# Nanobody substitutions against a Paenibacillaceae AraC family transcriptional regulator

Target, possibly a single domain of the regulator: MAFFQDFLTQSAALFQHKKAESDHITSFVFDYVNRHFGSDLSLDIVSAKLNITGAYLSTYFKEKTGTTFTDYINSVRMSKAMELLKDTDLKIQDIAQLVGYYNVASFNRVFKKHSGLTPSEFRRTGSSTD

Starting nanobody, numbered sequentially along the chain: QVQLQESGGGVVGPGGSLRLACAFSGRISSILQLAWFRQTPGEERDFVAAIQFASGGTSYGDFVEGRFTITRDNAKNTVNLQMNFLKPEDTADYYCAALAYTSRGILSLYWGQGTQVTVSS

Computed backbone of the complex, before any changes:
Amino acid sequence: MAFFQDFLTQSAALFQHKKAESDHITSFVFDYVNRHFGSDLSLDIVSAKLNITGAYLSTYFKEKTGTTFTDYINSVRMSKAMELLKDTDLKIQDIAQLVGYYNVASFNRVFKKHSGLTPSEFRRTGSSTD
Amino acid sequence: QVQLQESGGGVVGPGGSLRLACAFSGRISSILQLAWFRQTPGEERDFVAAIQFASGGTSYGDFVEGRFTITRDNAKNTVNLQMNFLKPEDTADYYCAALAYTSRGILSLYWGQGTQVTVSS
């Protein structure tokens, strides 16, 4: 429970930061990642959309938001995976595909790192309310 | 609000081909991905293919093995599944799905009614 509340607090803080600033770069990244979390979201791809370098995007985003570009992407993908785990009967490997991970092993490692639970353990916490 | 309607199912011999279509309507601007799943009686739905709504990027379930192709027709608001080299184990109900945000910003998965594909030996 503490992992989930802390995760939600971080996500809310990033969202409020975006709303509080008229910053073009961070606003673009927030909107783009939330609309494209299932797609390839490398620094190279996203920075090209902004007509800036990946190095500049990486530094700028960290300075403005307090989190790395990669960590932000993973946090969004994990949030979407958690929604799908609770709200659907989809297989774990299929959820991983939908949220942008090529293989379930990578998804499981990132999920456990961010939530403290495996995807299966997380889903069971929802099922215990039966 | 996203509505989905599948068509193109039917009966075909092994090695044959079918083309499934899914018409999507409603809050189309909220769609993030369109997908096909399949289900045999008594089993869970299996992922077949997905296409990203904005980028057009595609992904496929391992069992597809290059035999199926998902495409989108923007003029007709359809997503299609071309299925080639069909095998008896491809027999299933095929469902179109849309991953989309609701008006309140909640991620939701919308389902069509399904279309039956039968590969008879």

All structures and binding outcomes here were predicted by computation, not measured.

## CDR2 and CDR3

The first candidate, S55T+R104S, came out ahead of the starting design in the prediction and became the running best. In CDR2, Ser55 had grazed target Ser39, and threonine extended that light contact to target Tyr32 and His36. CDR3 position 104 made no lasting contact before or after, and binder Gln52 lost its packing against target Gly38. These contacts do not clearly explain the gain.

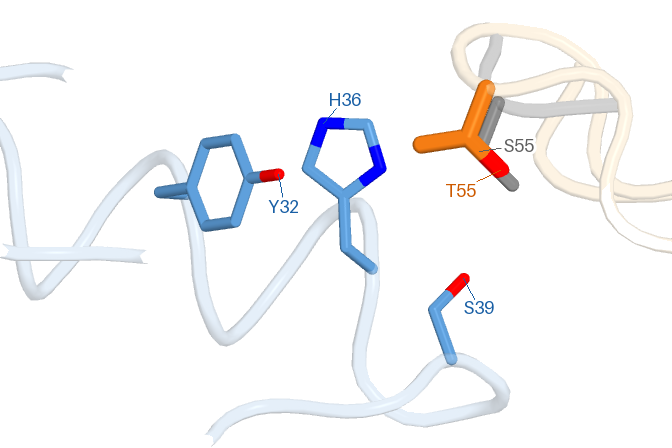
S55T beside target Tyr32, His36 and Ser39, with the old side chain gray, the new one orange and target residues blue. Dashes in these pictures mark polar contacts in a single prediction; only those that persist from model to model count as bonds in the text.

Predicted affinity decreased sharply with T55S+L99I+I106S. Ser55 formed a hydrogen bond to target Ser39, and position 106 still only brushed target Glu83. In CDR3, Leu99 had rested on target Phe37, whereas isoleucine met target Leu98 instead. Binder Leu107 also left Phe37. Uncovering that aromatic ring may have outweighed the contacts gained.

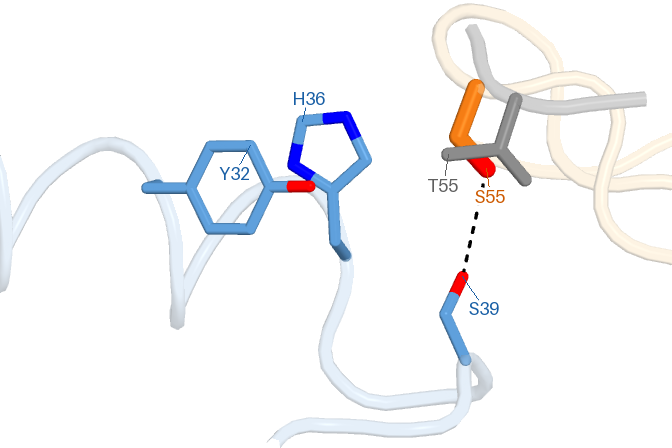
T55S with target Tyr32, His36 and Ser39.

## Around target Phe37 and Leu90

L32V+S59A+L109G was strongly disfavored by the calculation, which gave no reliable binding arrangement. CDR1 Leu32 had lain against target Arg35 and Phe37, CDR3 Leu109 against target Thr88 and Leu90, and CDR2 Ser59 lightly against target Gln97. Trimming both leucines plausibly removed needed hydrophobic surface, though the three effects cannot be separated.

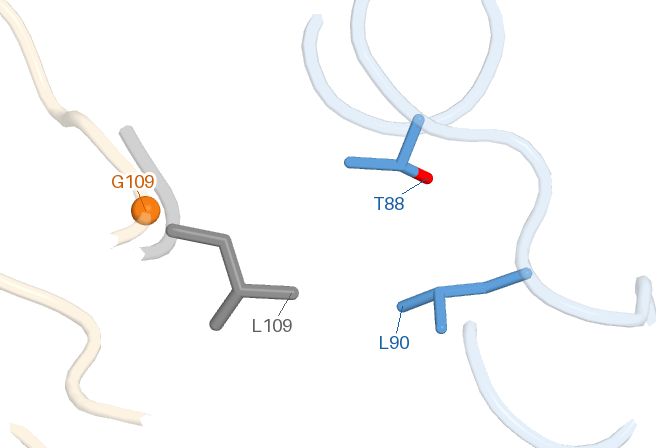
L109G, overlaid on the earlier pose, with target Thr88 and Leu90.

L109T alone was predicted to be very harmful, again leaving the complex uncertain. Threonine is shorter and more polar than leucine. Like glycine, it probably could not cover target Thr88 and Leu90.

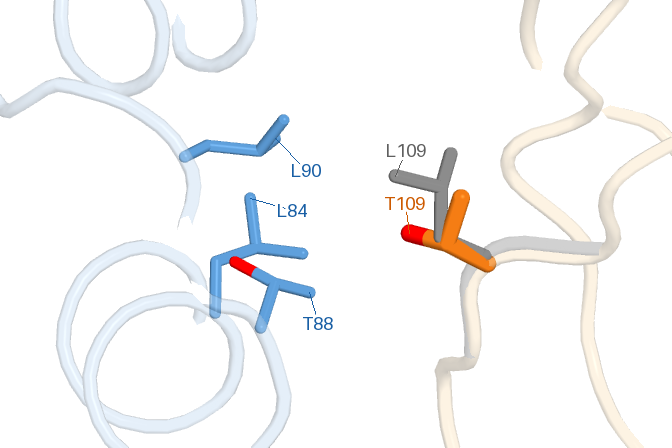
L109T, overlaid on the earlier pose, with target Leu84, Thr88 and Leu90.

For A54G+L99P, the predicted effect was strongly negative, and no dependable pose emerged. CDR2 Ala54 had only skimmed target His36, so replacing Leu99 over target Phe37 is the likelier cause. Glycine and proline could also each have altered a loop's shape.

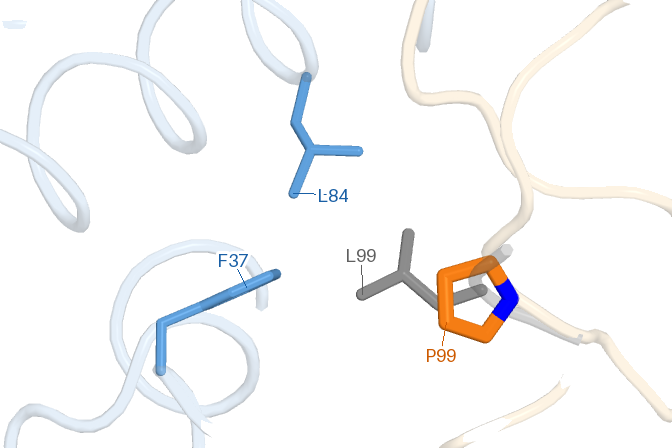
L99P, overlaid on the earlier pose, with target Phe37 and Leu84.

S29L+L99Q fell far behind in the prediction and could not be placed with confidence. CDR1 Ser29 had hydrogen-bonded to target Arg35 through its backbone, which leucine could in principle also do. A polar glutamine seems a poor replacement for Leu99 against target Phe37, although its effect was not isolated.

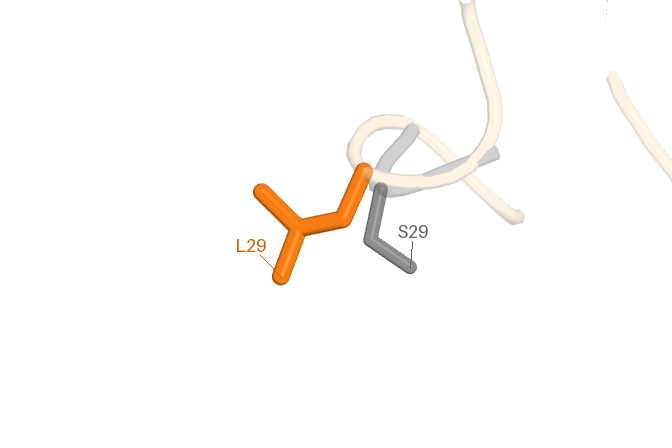
S29L, overlaid on the earlier pose, with no target residue near enough to draw.

## Target Arg35, His36 and Gln97

A54E increased predicted affinity and was carried forward, joining Thr55 and Ser104 in the running best. Where alanine had just reached target His36, glutamate lay against it, hydrogen-bonded to it and formed a salt bridge with target Arg35. A long, negatively charged side chain appears well matched to this pair.

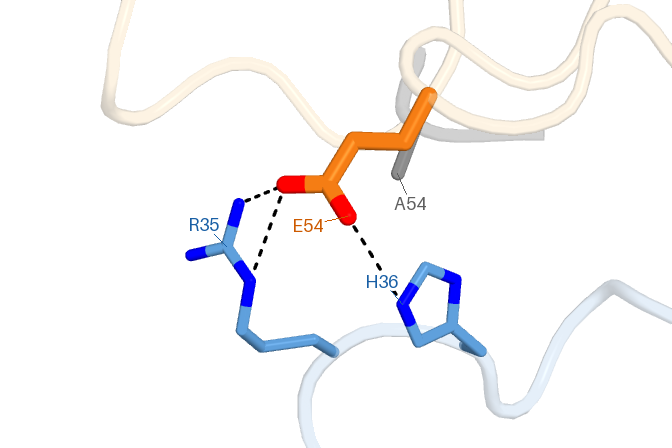
A54E with target Arg35 and His36.

The calculation heavily disfavored L32D+I106L. Asp32 kept Leu32's contact with target Phe37 but lost the one with target Arg35, despite their opposite charges. Position 106 remained marginal to target Glu83, while binder Leu107 came away from target Leu84. Placing a carboxylate against an aromatic ring may have been the main cost.

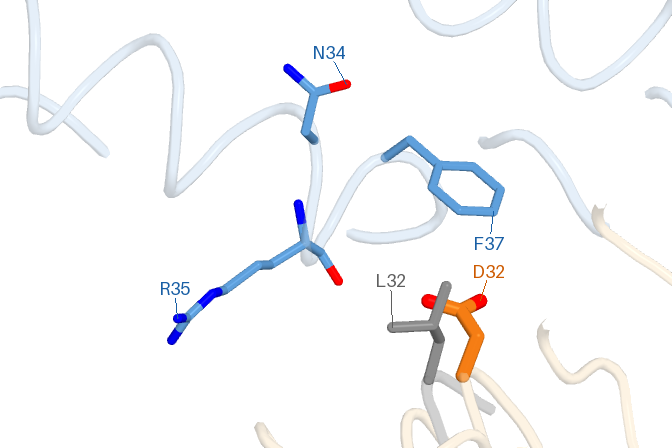
L32D with target Asn34, Arg35 and Phe37.

S59D produced a large decrease in predicted affinity, with no trustworthy pose. Serine's faint contact with target Gln97 does not explain a loss of this size. The site may have little tolerance for added bulk or charge.

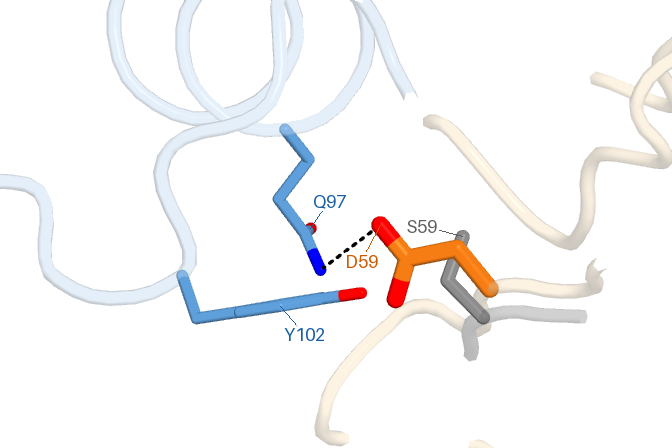
S59D with target Gln97 and Tyr102.

E54P+S59R+L99V also came out far behind in the prediction, its placement unresolved. Proline removed the charge that Glu54 had paired with target Arg35, arginine put a large side chain near target Gln97, and valine shortened the one covering target Phe37. Any of these could have contributed.

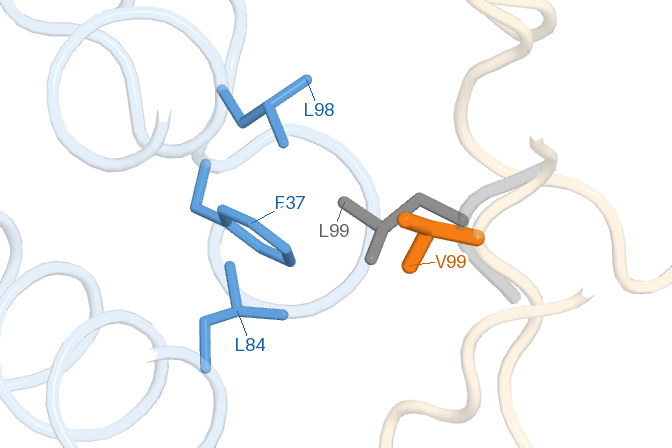
L99V, overlaid on the earlier pose, with target Phe37, Leu84 and Leu98.

The predicted effect of E54N was strongly negative. Shorter and neutral, asparagine only grazed target Arg35 and His36, giving up glutamate's salt bridge, hydrogen bond and packing. A regained backbone hydrogen bond from binder Ser29 to Arg35 did not compensate. Polarity alone appears insufficient at position 54.

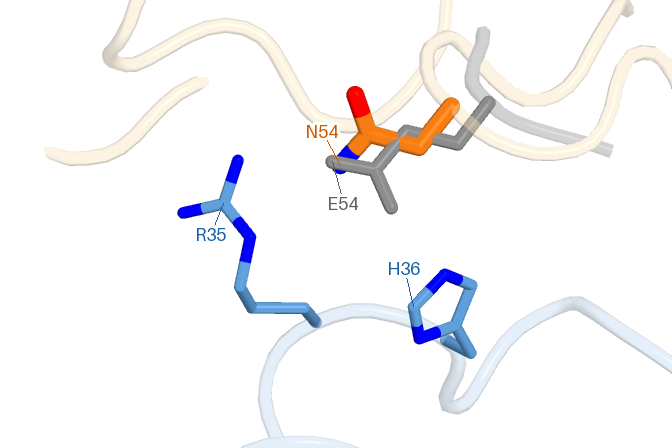
E54N with target Arg35 and His36.

## Target His36, Ser39 and the helix around Glu83

Q52D+T55L was predicted to be helpful, and both substitutions entered the running best. Gln52, in CDR2, was by then hydrogen-bonded to target Ser39; aspartate kept that bond and added one to target His36. Leu55 settled against target Tyr32 and His36, replacing threonine's glancing contacts with His36 and Ser39. The carboxylate and the larger hydrophobic side chain may both have contributed.

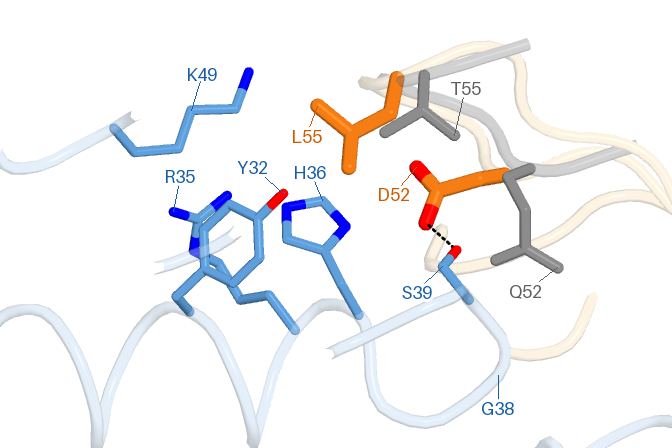
Q52D+T55L with target residues including Tyr32, His36 and Ser39.

With L55H+L107Q, predicted affinity dropped steeply and the pose became unreliable. Leu55 had covered target Tyr32 and His36. CDR3 Leu107 had nestled among target Phe37, Lys80, Glu83 and Leu84, with a backbone hydrogen bond to Glu83. Both replacements were more polar and probably suited those surfaces less well.

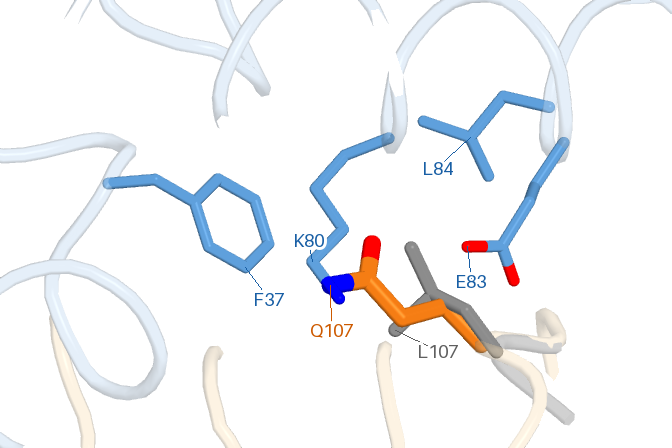
L107Q, overlaid on the earlier pose, with target Phe37, Lys80, Glu83 and Leu84.

D52N+E54F+L107Y was strongly disfavored by the calculation, and no credible complex resulted. It removed the charges of Asp52 and Glu54, which had engaged target Arg35, His36 and Ser39. Tyrosine may also have been too bulky for Leu107's place between target Phe37 and Leu84.

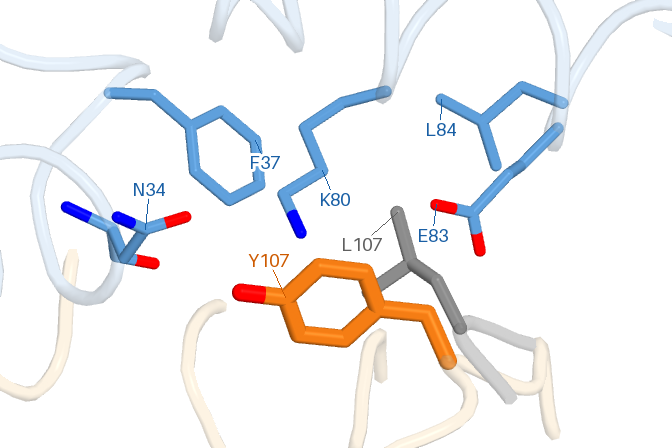
L107Y, overlaid on the earlier pose, with target Asn34, Phe37, Lys80, Glu83 and Leu84.

E54Q+I106L+L107T was predicted to be very harmful and likewise lacked a settled pose. Glutamine has glutamate's length but cannot form a salt bridge with target Arg35, and threonine offers less hydrophobic surface than Leu107 to target Phe37 and Leu84. Ile106 had only skirted target Glu83 and Asp87, making it a less likely cause.

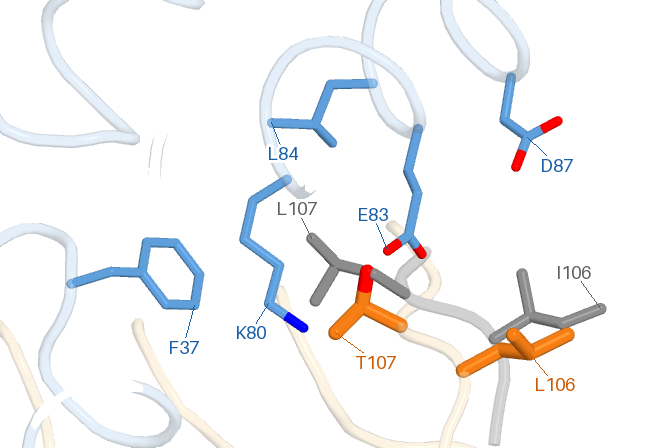
I106L+L107T, overlaid on the earlier pose, with target Phe37, Lys80, Glu83, Leu84 and Asp87.

F53K+G57A+I106R came out ahead in the prediction, and all three substitutions were kept. In CDR2, position 53 stayed clear of the target and Ala57 gained a light touch on target Ser39. Arg106 turned isoleucine's marginal contact with target Asp87 into a salt bridge. That charge pairing is the likeliest source of the gain, but it was not tested alone.

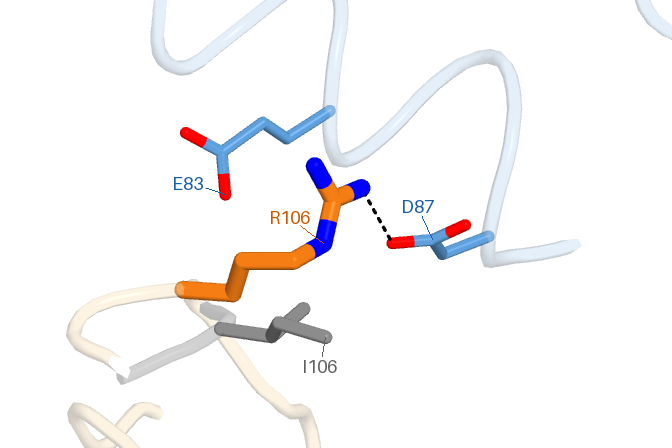
I106R with target Glu83 and Asp87.

## The interface as a whole

The best design overall carried Q52D+F53K+A54E+S55L+G57A+R104S+I106R. It came out far ahead of the starting nanobody in the prediction, with a confidently modelled interface.

Final nanobody: QVQLQESGGGVVGPGGSLRLACAFSGRISSILQLAWFRQTPGEERDFVAAIDKELGATSYGDFVEGRFTITRDNAKNTVNLQMNFLKPEDTADYYCAALAYTSSGRLSLYWGQGTQVTVSS

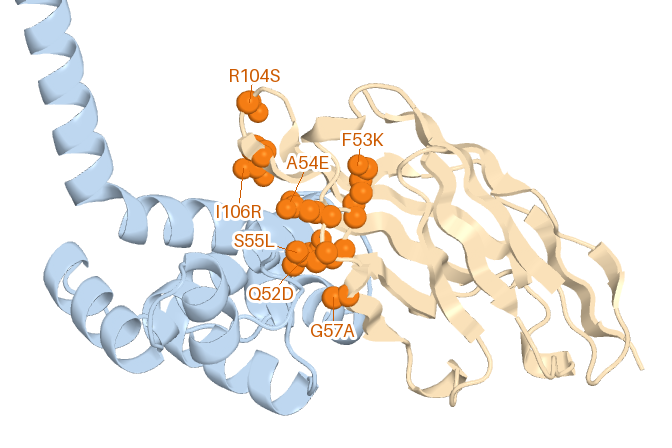
The final complex, with the target pale blue, the binder pale orange and side chains that differ from the start shown as orange spheres.

The predictions favor a hydrophobic center made of binder Leu32, Leu99 and Leu107 around target Phe37, with Leu109 against target Thr88 and Leu90. Every candidate that replaced one of these leucines fell far behind, though only position 109 was tested alone.

Around that center, they favor complementary charges: binder Glu54 for target Arg35, Asp52 to hydrogen-bond with target His36 and Ser39, and Arg106 for target Asp87. Binder Leu55 adds nonpolar cover on His36.

Other modelled contacts came from positions that were never varied. Binder Tyr101 hydrogen-bonded to target Asn34 and Lys80, and binder Gln33 to the backbone of target Leu98. In the framework, Phe37 and Trp111 met target Leu90, Asp46 paired with target Lys91, and Phe47 and Tyr60 engaged target Asp94 and Gln97.

On the binder, the predictions argue against shortening the central leucines or making them polar, removing the charge at position 54, and replacing Ser59, particularly with aspartate. They favor keeping the hydrophobic center intact and adding charge-matched contacts at its edges.